# Side-chain swaps in a nanobody against aldose 1-epimerase

The target was aldose 1-epimerase from Flavobacteriaceae, possibly a single domain of it.

Target sequence: MDTLKTGNHQVTIDQGELVGYTFHEMELIHQKGQPGWAHSDTEMFPIIGPTAEIGYRVQVSKGNAIQDQHGLLRELIYQPVASSENSASYIKSYIAGTVIKNSKYPDKSPMQYLIWPYSFELTKKFELNDQGLTISFELSGDLDMPYMLGYHPAFNLLTDKPVVQAGELEISLDEVIQAGGKAFEIPEAREIILYDQCRIHVKTNGFDNFMLWTEVPNMLCIEPVTYYPYTRPQQFLHEGFDYLGRDGKLYSVNIIPQK

Starting nanobody (both chains numbered sequentially): QVQLQESGGGLVQTGGSLRLSCKASGRTSSLYAMAWSRQAPGKQREFVASITWDGDRPYYSGSVKGRFTVSRDNAKETVYLQMNDLKPEDSAVYYCAAGKSSAAAVRVEKYDYWGRGTQVTVSS

Backbone model:
Amino acid sequence: MDTLKTGNHQVTIDQGELVGYTFHEMELIHQKGQPGWAHSDTEMFPIIGPTAEIGYRVQVSKGNAIQDQHGLLRELIYQPVASSENSASYIKSYIAGTVIKNSKYPDKSPMQYLIWPYSFELTKKFELNDQGLTISFELSGDLDMPYMLGYHPAFNLLTDKPVVQAGELEISLDEVIQAGGKAFEIPEAREIILYDQCRIHVKTNGFDNFMLWTEVPNMLCIEPVTYYPYTRPQQFLHEGFDYLGRDGKLYSVNIIPQK
Amino acid sequence: QVQLQESGGGLVQTGGSLRLSCKASGRTSSLYAMAWSRQAPGKQREFVASITWDGDRPYYSGSVKGRFTVSRDNAKETVYLQMNDLKPEDSAVYYCAAGKSSAAAVRVEKYDYWGRGTQVTVSS
Repeated sequence: MDTLKTGNHQVTIDQGELVGYTFHEMELIHQKGQPGWAHSDTEMFPIIGPTAEIGYRVQVSKGNAIQDQHGLLRELIYQPVASSENSASYIKSYIAGTVIKNSKYPDKSPMQYLIWPYSFELTKKFELNDQGLTISFELSGDLDMPYMLGYHPAFNLLTDKPVVQAGELEISLDEVIQAGGKAFEIPEAREIILYDQCRIHVKTNGFDNFMLWTEVPNMLCIEPVTYYPYTRPQQFLHEGFDYLGRDGKLYSVNIIPQK
Repeated sequence: QVQLQESGGGLVQTGGSLRLSCKASGRTSSLYAMAWSRQAPGKQREFVASITWDGDRPYYSGSVKGRFTVSRDNAKETVYLQMNDLKPEDSAVYYCAAGKSSAAAVRVEKYDYWGRGTQVTVSS
């Protein structure tokens, strides 16, 4: 458990999970076990979306890739790297071909094991200042590794009339609930604003889209994604890949609450 | 190439309703989204509403949310804008537009095709 603090901002991190963000004594992050979701955040990597219709086998050039919904990164454990009063970083590492137990087996998936034919490292870093929280993801690994990346933070809704704004668009909570398990896509956006008890700006770099998800009125997941997977049949999931360059890639999400 | 033809504009009183239609023809299978925008005299063109071609996902500006409904008839390749509870500030030329990329669902500057527009006038 790491705690970052500056001014009226306090962030709590549990093994790389963003489990709290208090701003002027308002808890902005969904608490694990409250209605809606068992987590406060997670990642989607190396794929976003379901794979059951393609037999959990994702098409990649190096061959054997068995992935369940939202990829195997969530089955790995973050190791702490560094911390200070206002920062903390955590790393997940994977060696190509390592067999990973699928936590969804057997209750929610027939696939007992997951595997990825590429090696990677993903560093998740939290940095807090007087304006807000920056969460960055530094990805390195095998050259030309196909991947998608998504970040899945859950926000508390403190009023009964929250509104999401993306540029000129206005999205209601009812529309997000109506989108269901496919989530509500916001293509071609790098900033959204949640209007609730306070304003929360979510700004990204490297992600080009958002999707919004909830099934309950007290929580909203605001998810930066490199790819929205539900527009096309799952057999075309591989067409949503980015490919890793020699120098890796940096992604960021800024969470900026304002009264 | 895609051609867009609007219809249904006219004069209506405050609180009234109108339904705009936009028929698409040509290579419509290449489209990602169709949209409505509007421009009043002396103002910049603004996004009103859009709908994705395959997913039928609607998007709305805050200025029309709750009053306007965008819909699509796949068989007729036609997009509709149902405008309810009209206000004088809704008076504008309404343009049908369409685009081939996902940006067309949300960004006016990313539309590839435009109709000629139809006038909507809301009297007090």

All structures and effects described here were computed predictions, and none was confirmed by experiment.

## Trial 1: p.Arg57Ser and p.Val106Ile

In the nanobody's CDR2, Arg57 hydrogen-bonded to the backbone of target Ala183 and lay against Phe184; in CDR3, Val106 rested on target Leu169 and Pro187. With serine and isoleucine in their places, the design ranked far below the start. No reliable binding mode emerged. Serine probably lacked arginine's reach, though the isoleucine may have contributed.

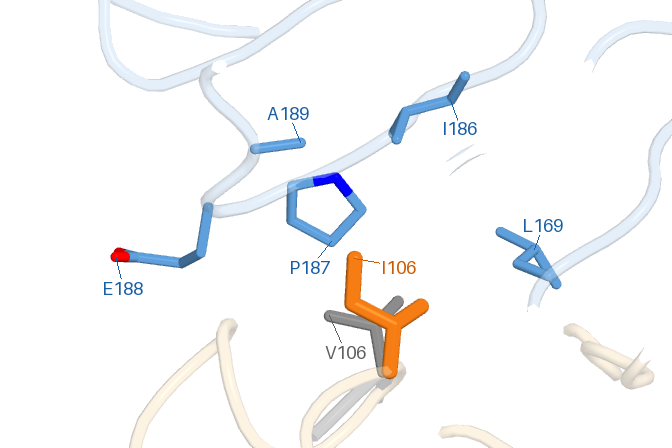
The p.Val106Ile swap near target Leu169 and Pro187, with the old side chain gray, the new one orange and target residues blue. The close-ups each come from a single predicted structure, whose polar contacts are dashed; the description keeps to bonds found in a majority of the models.

## Trial 2: p.Tyr32Trp and p.Ser102Leu

Tyr32 in CDR1 and Ser102 in CDR3 formed hydrogen bonds with target Glu185 and Glu188, respectively. Swapping them for tryptophan and leucine was expected to reduce affinity sharply. The complex could not be modelled with confidence, perhaps because both swaps put greasier bulk where a hydroxyl had met a carboxylate.

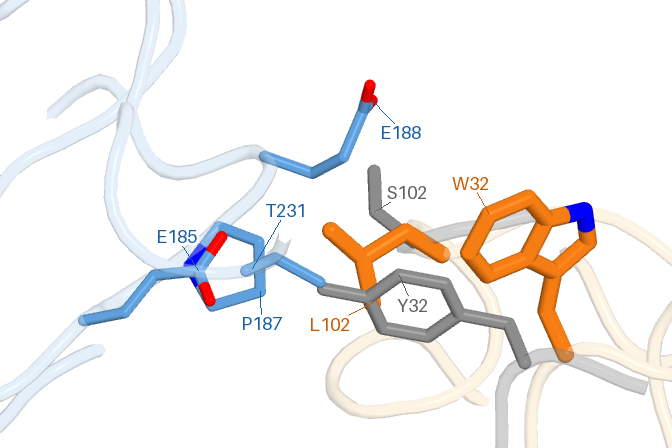
The p.Tyr32Trp and p.Ser102Leu swaps beside target Glu185, Pro187, Glu188 and Thr231.

## Trial 3: p.Asp54Ser and p.Lys110Tyr

Neither Asp54 in CDR2 nor Lys110 in CDR3 touched the target consistently. With serine and tyrosine there, the modelled interface improved, and this design became the running best. Ser54 only grazed target Thr231 and Tyr110 found no lasting partner, so the contacts explained little. Removing an aspartate near a glutamate-rich surface may have eased repulsion.

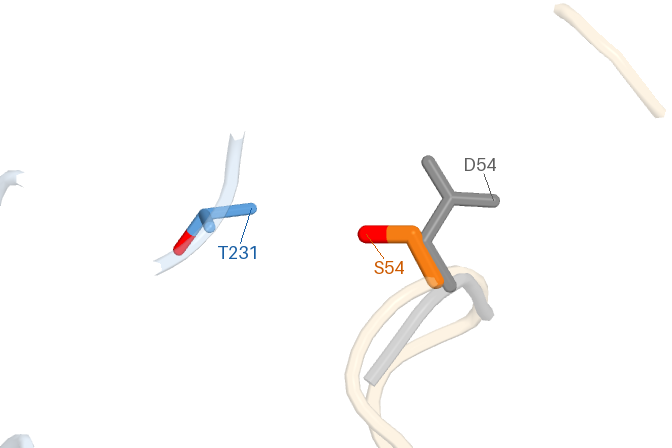
The p.Asp54Ser swap next to target Thr231.

## Trial 4: p.Tyr32Gln, p.Pro58Glu and p.Tyr59Phe

Besides Tyr32, with its bond to target Glu185, this trial changed two CDR2 residues. Pro58 brushed target Glu175 and Phe184, while Tyr59 lay across Leu169, Phe184, Glu185 and Pro187 and hydrogen-bonded to the Glu185 backbone. The variant scored far below the running best and had no dependable placement. Losing both tyrosine hydroxyls, or adding an acid near target Glu175, could have been responsible.

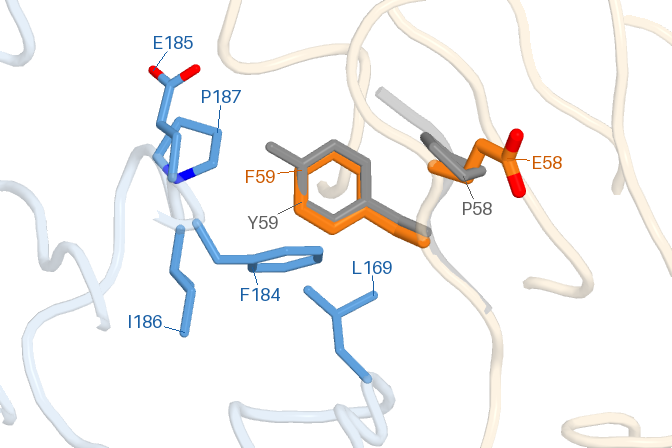
The p.Tyr59Phe and p.Pro58Glu swaps, overlaid on the earlier pose, with target Leu169 and Phe184 through Pro187.

## Trial 5: p.Ser102Pro and p.Val106Ile

In the running best, Ser102 only skimmed target Pro187 and Glu188, and Val106 still sat on Leu169 and Pro187. The proline and isoleucine version ranked lower. Pro102 made the same faint contacts, whereas Ile106 kept Leu169 but lost Pro187. The larger side chain may have fitted this hydrophobic patch less well, or proline may have constrained the loop.

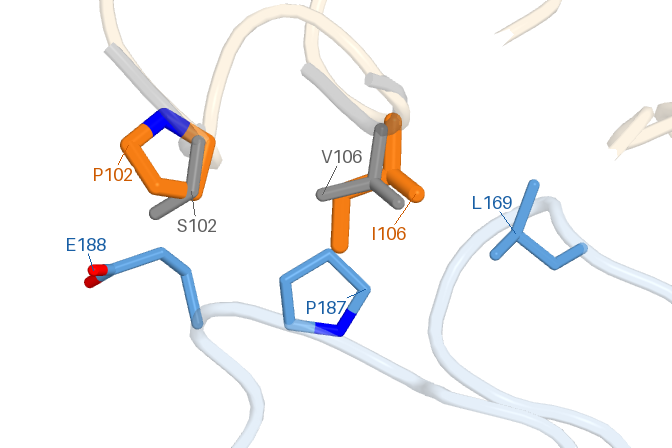
The p.Ser102Pro and p.Val106Ile swaps by target Leu169, Pro187 and Glu188.

## Trial 6: p.Tyr32Asn, p.Arg57Lys and p.Val106Glu

These swaps replaced the nanobody's links to target Glu185 (Tyr32), Ala183 and Phe184 (Arg57), and Leu169 and Pro187 (Val106). The modelled interface deteriorated severely, leaving no credible pose. A carboxylate on a hydrophobic patch was an obvious suspect, but asparagine also lacked tyrosine's length, and lysine lacked arginine's flat guanidinium group.

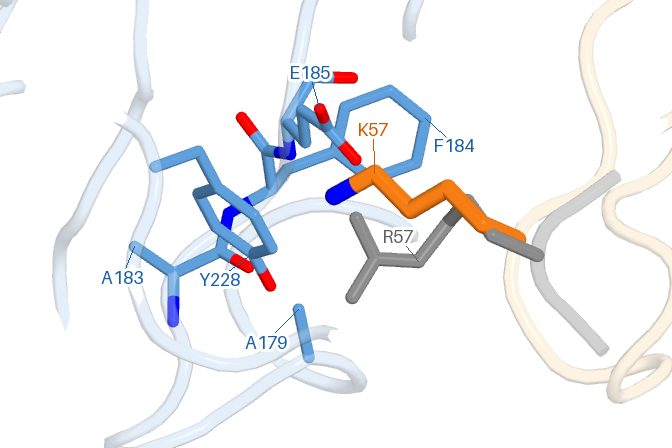
The p.Arg57Lys swap, overlaid on the earlier pose, near target Ala183, Phe184 and Tyr228.

## Trial 7: p.Tyr59Asp and p.Ser102Arg

Tyr59 covered target Leu169, Phe184, Glu185 and Pro187, while Ser102 lightly touched Pro187 and Glu188. Aspartate and arginine at these positions were expected to reduce affinity greatly. The nanobody's position became uncertain. Arginine might in principle have paired with target Glu188, but a small acid was probably a poor substitute for a ring over nonpolar residues.

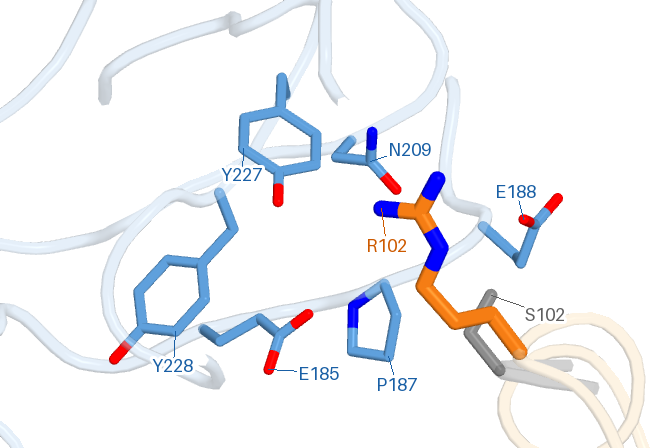
The p.Ser102Arg swap, overlaid on the earlier pose, among target Glu185, Pro187, Glu188 and Tyr228.

## Trial 8: p.Pro58Gln and p.Val106Leu

Pro58 made glancing contact with target Glu175 and Phe184, and Val106 nestled against Leu169 and Pro187. With glutamine and leucine, the design ranked much lower. Both new residues kept the same partners, so the contacts did not account for the drop. A subtler change in packing or loop shape was possible.

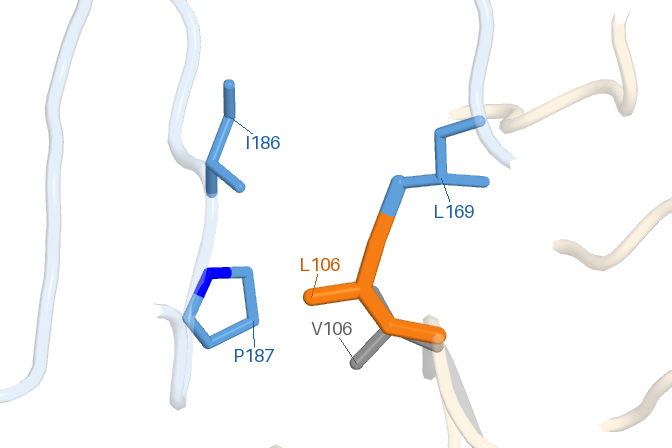
The p.Val106Leu swap against target Leu169, Ile186 and Pro187.

## Trial 9: p.Ser54Arg, p.Arg57Gly and p.Ala103Val

Ser54 grazed target Thr231, Arg57 engaged Ala183 and Phe184, and Ala103 in CDR3 leaned on Glu188. Together the swaps scored far below the running best, and no convincing complex formed. Glycine removed the Arg57 side chain entirely, a likely cost, while the added bulk at 54 and 103 may have crowded the interface.

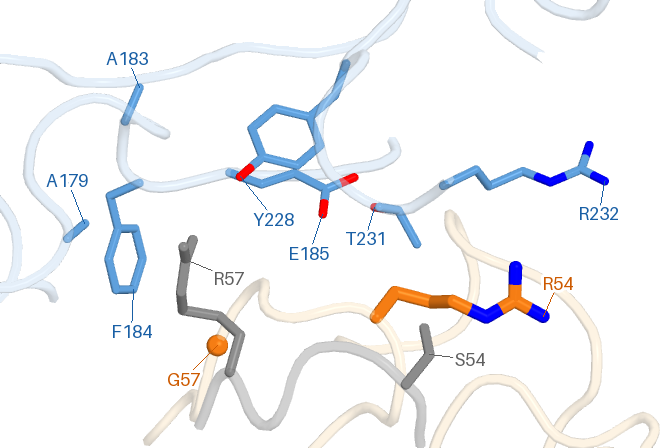
The p.Ser54Arg and p.Arg57Gly swaps, overlaid on the earlier pose, near target Ala183, Phe184, Tyr228 and Thr231.

## Trial 10: p.Pro58Thr and p.Ser101Thr

Pro58 lay at the fringe of target Glu175 and Phe184, and Ser101 in CDR3 had no regular partner. Threonine at both was expected to enhance affinity, and the pair was carried forward. The contacts at these positions were unchanged. Elsewhere, nanobody Arg107 gained a hydrogen bond to the backbone of target Glu188 and Tyr59 stopped packing against Glu185, suggesting an indirect effect through loop adjustment.

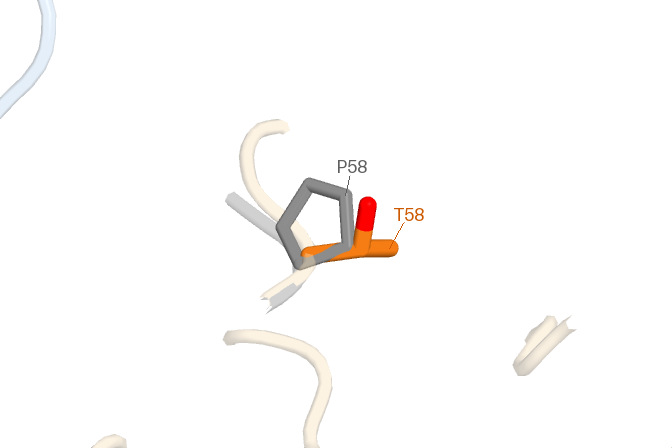
The p.Pro58Thr swap, with no target residue close enough to be drawn.

## Trial 11: p.Thr58Val and p.Tyr59Arg

Thr58 brushed target Glu175 and Phe184; Tyr59 rested on Leu169, Phe184 and Pro187 and bonded to the Glu185 backbone. With valine and arginine, the modelled interface deteriorated drastically. No pose was trustworthy. Despite the acidic surroundings, a flexible cation probably could not replace the ring on this hydrophobic spot.

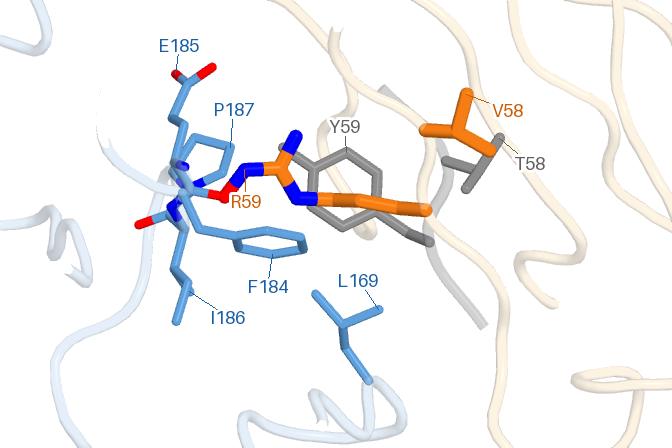
The p.Thr58Val and p.Tyr59Arg swaps by target Leu169 and Phe184 through Pro187.

## Trial 12: p.Tyr59Leu, p.Ala103Thr and p.Arg107Gln

Tyr59 held the same patch, while Ala103 touched target Glu188 and Arg107 bonded to that residue's backbone. The triple variant ranked far lower and could not be placed reliably. Leucine's hydrophobicity may have been insufficient without the ring and hydroxyl, although the CDR3 swaps could share the blame.

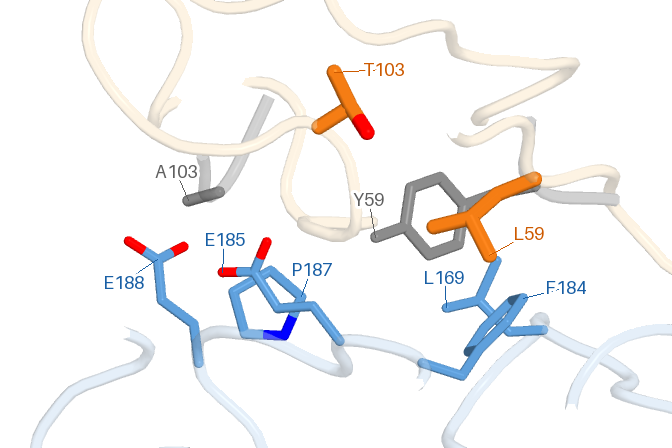
The p.Tyr59Leu and p.Ala103Thr swaps near target Leu169, Phe184, Glu185, Pro187 and Glu188.

## Trial 13: p.Tyr32Lys and p.Tyr59Met

Tyr32 now lay against target Thr231 as well as bonding to Glu185, and Tyr59 still spanned Leu169, Phe184 and Pro187. Lysine and methionine were expected to reduce affinity substantially. The binding mode was left undefined. Both flexible chains presumably lacked tyrosine's combination of a flat packing face and a rigidly positioned hydroxyl.

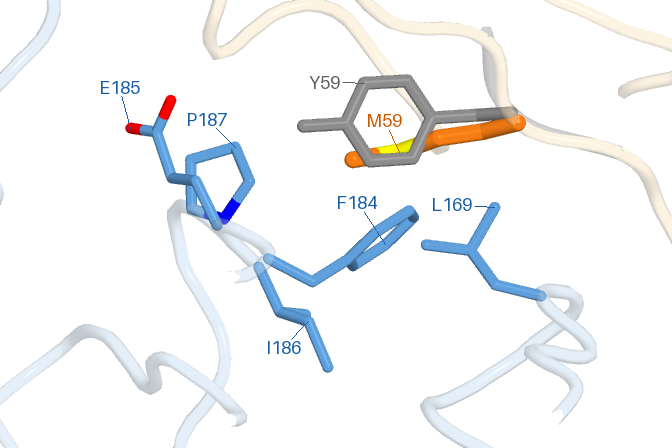
The p.Tyr59Met swap, overlaid on the earlier pose, with target Leu169 and Phe184 through Pro187.

## Trial 14: p.Gly55Ser, p.Ala103Gly and p.Tyr111Leu

Gly55 in CDR2 and Tyr111 in CDR3 made no persistent target contact, while Ala103 pressed on target Glu188. The variant scored above the running best and replaced it.

Ser55 and Leu111 also stayed clear of the target, and Gly103 only just reached Glu188. However, nanobody Tyr110 now packed against and hydrogen-bonded to target Glu188, whose backbone bond with Arg107 was lost, and Arg57 gained a hydrogen bond to target Tyr228. Removing the alanine methyl may have made room for Tyr110, but no swap was tested alone.

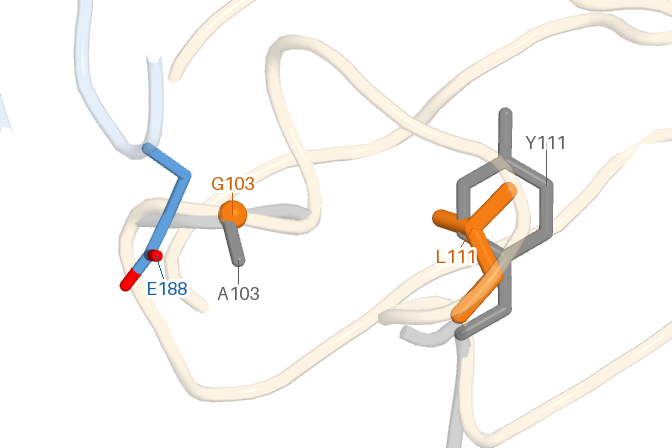
The p.Ala103Gly and p.Tyr111Leu swaps with target Glu188.

## Trial 15: p.Tyr32Asp, p.Thr58Val and p.Gly103Ser

Tyr32 engaged target Glu185 and Thr231, Thr58 skimmed Glu175 and Phe184, and Gly103 grazed Glu188. After these swaps, the modelled interface deteriorated markedly.

Asp32 lost both partners, and Val58 brushed only Phe184. Ser103 and Arg107 each bonded to and packed against target Glu188, and framework Phe47 gained contact with Glu168. Meanwhile, nanobody Ser61 and Gly62 lost their hold on target Glu168, and Ser102 left Pro187. A short acid facing Glu185 plausibly cost more than the new contacts returned.

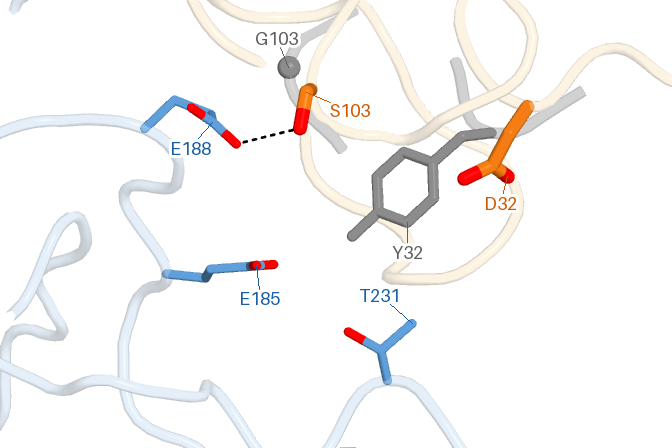
The p.Tyr32Asp and p.Gly103Ser swaps near target Glu185, Glu188 and Thr231.

## Trial 16: p.Ser55Gly, p.Gly103Ala and p.Tyr110Lys

These swaps restored starting residues at Ser55, which had no steady partner, Gly103, which grazed target Glu188, and Tyr110, which packed against and bonded to it. The design ranked lower. Ala103 regained its contact with Glu188, but Lys110 found no stable partner despite its complementary charge, and nanobody Ser61 lost target Glu168. Losing the tyrosine's contacts was a likely contributor.

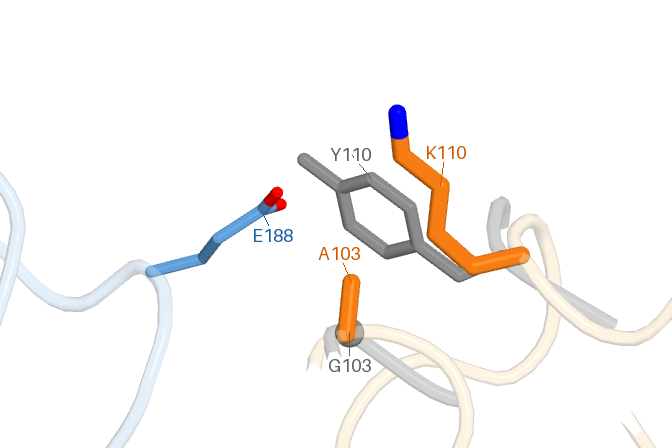
The p.Tyr110Lys and p.Gly103Ala swaps with target Glu188.

## The overall best design

The design from trial 14 ranked far above the start, with a confidently predicted interface. It carried p.Asp54Ser, p.Gly55Ser, p.Pro58Thr, p.Ser101Thr, p.Ala103Gly, p.Lys110Tyr and p.Tyr111Leu.

Final sequence: QVQLQESGGGLVQTGGSLRLSCKASGRTSSLYAMAWSRQAPGKQREFVASITWSSDRTYYSGSVKGRFTVSRDNAKETVYLQMNDLKPEDSAVYYCAAGKTSGAAVRVEYLDYWGRGTQVTVSS

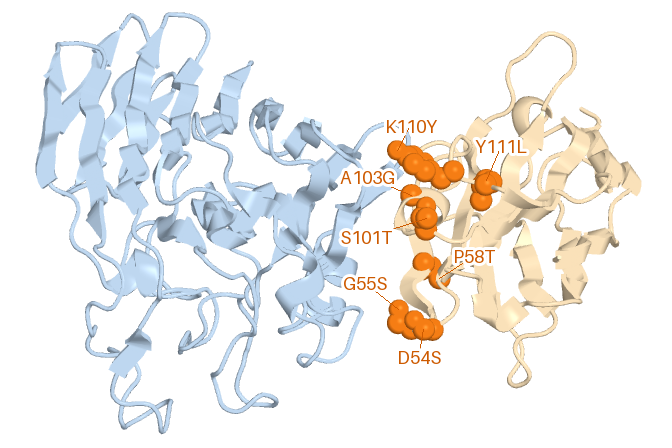
The final complex, with the target pale blue, the nanobody pale orange and side chains that differ from the start as orange spheres.

## What this target wanted from a binder

The predictions favored nonpolar cover for the target's strand residues Leu169, Phe184 and Pro187, supplied by nanobody Tyr59 and a compact Val106 with help from Phe47 and Ser102. Around this patch, they favored side chains that could both pack and hydrogen-bond: Tyr32 for target Glu185 and Thr231, Arg57 for Ala183, Phe184 and Tyr228, and Tyr110 for Glu188, accompanied by glycine at 103.

The framework, never varied, also carried the interface. Nanobody Tyr60 and Gly62 paired backbone to backbone with target Glu170 and Glu168, Ser61 packed against Glu168, and Lys65 engaged Glu170 and formed a salt bridge with Glu175.

Every variant that replaced Tyr32, Arg57, Tyr59 or Val106 ranked lower, even with conservative substitutes, though always alongside other swaps. The predictions therefore favored keeping these residues, avoiding new acids or added bulk at the core, and making changes at the rim of the interface.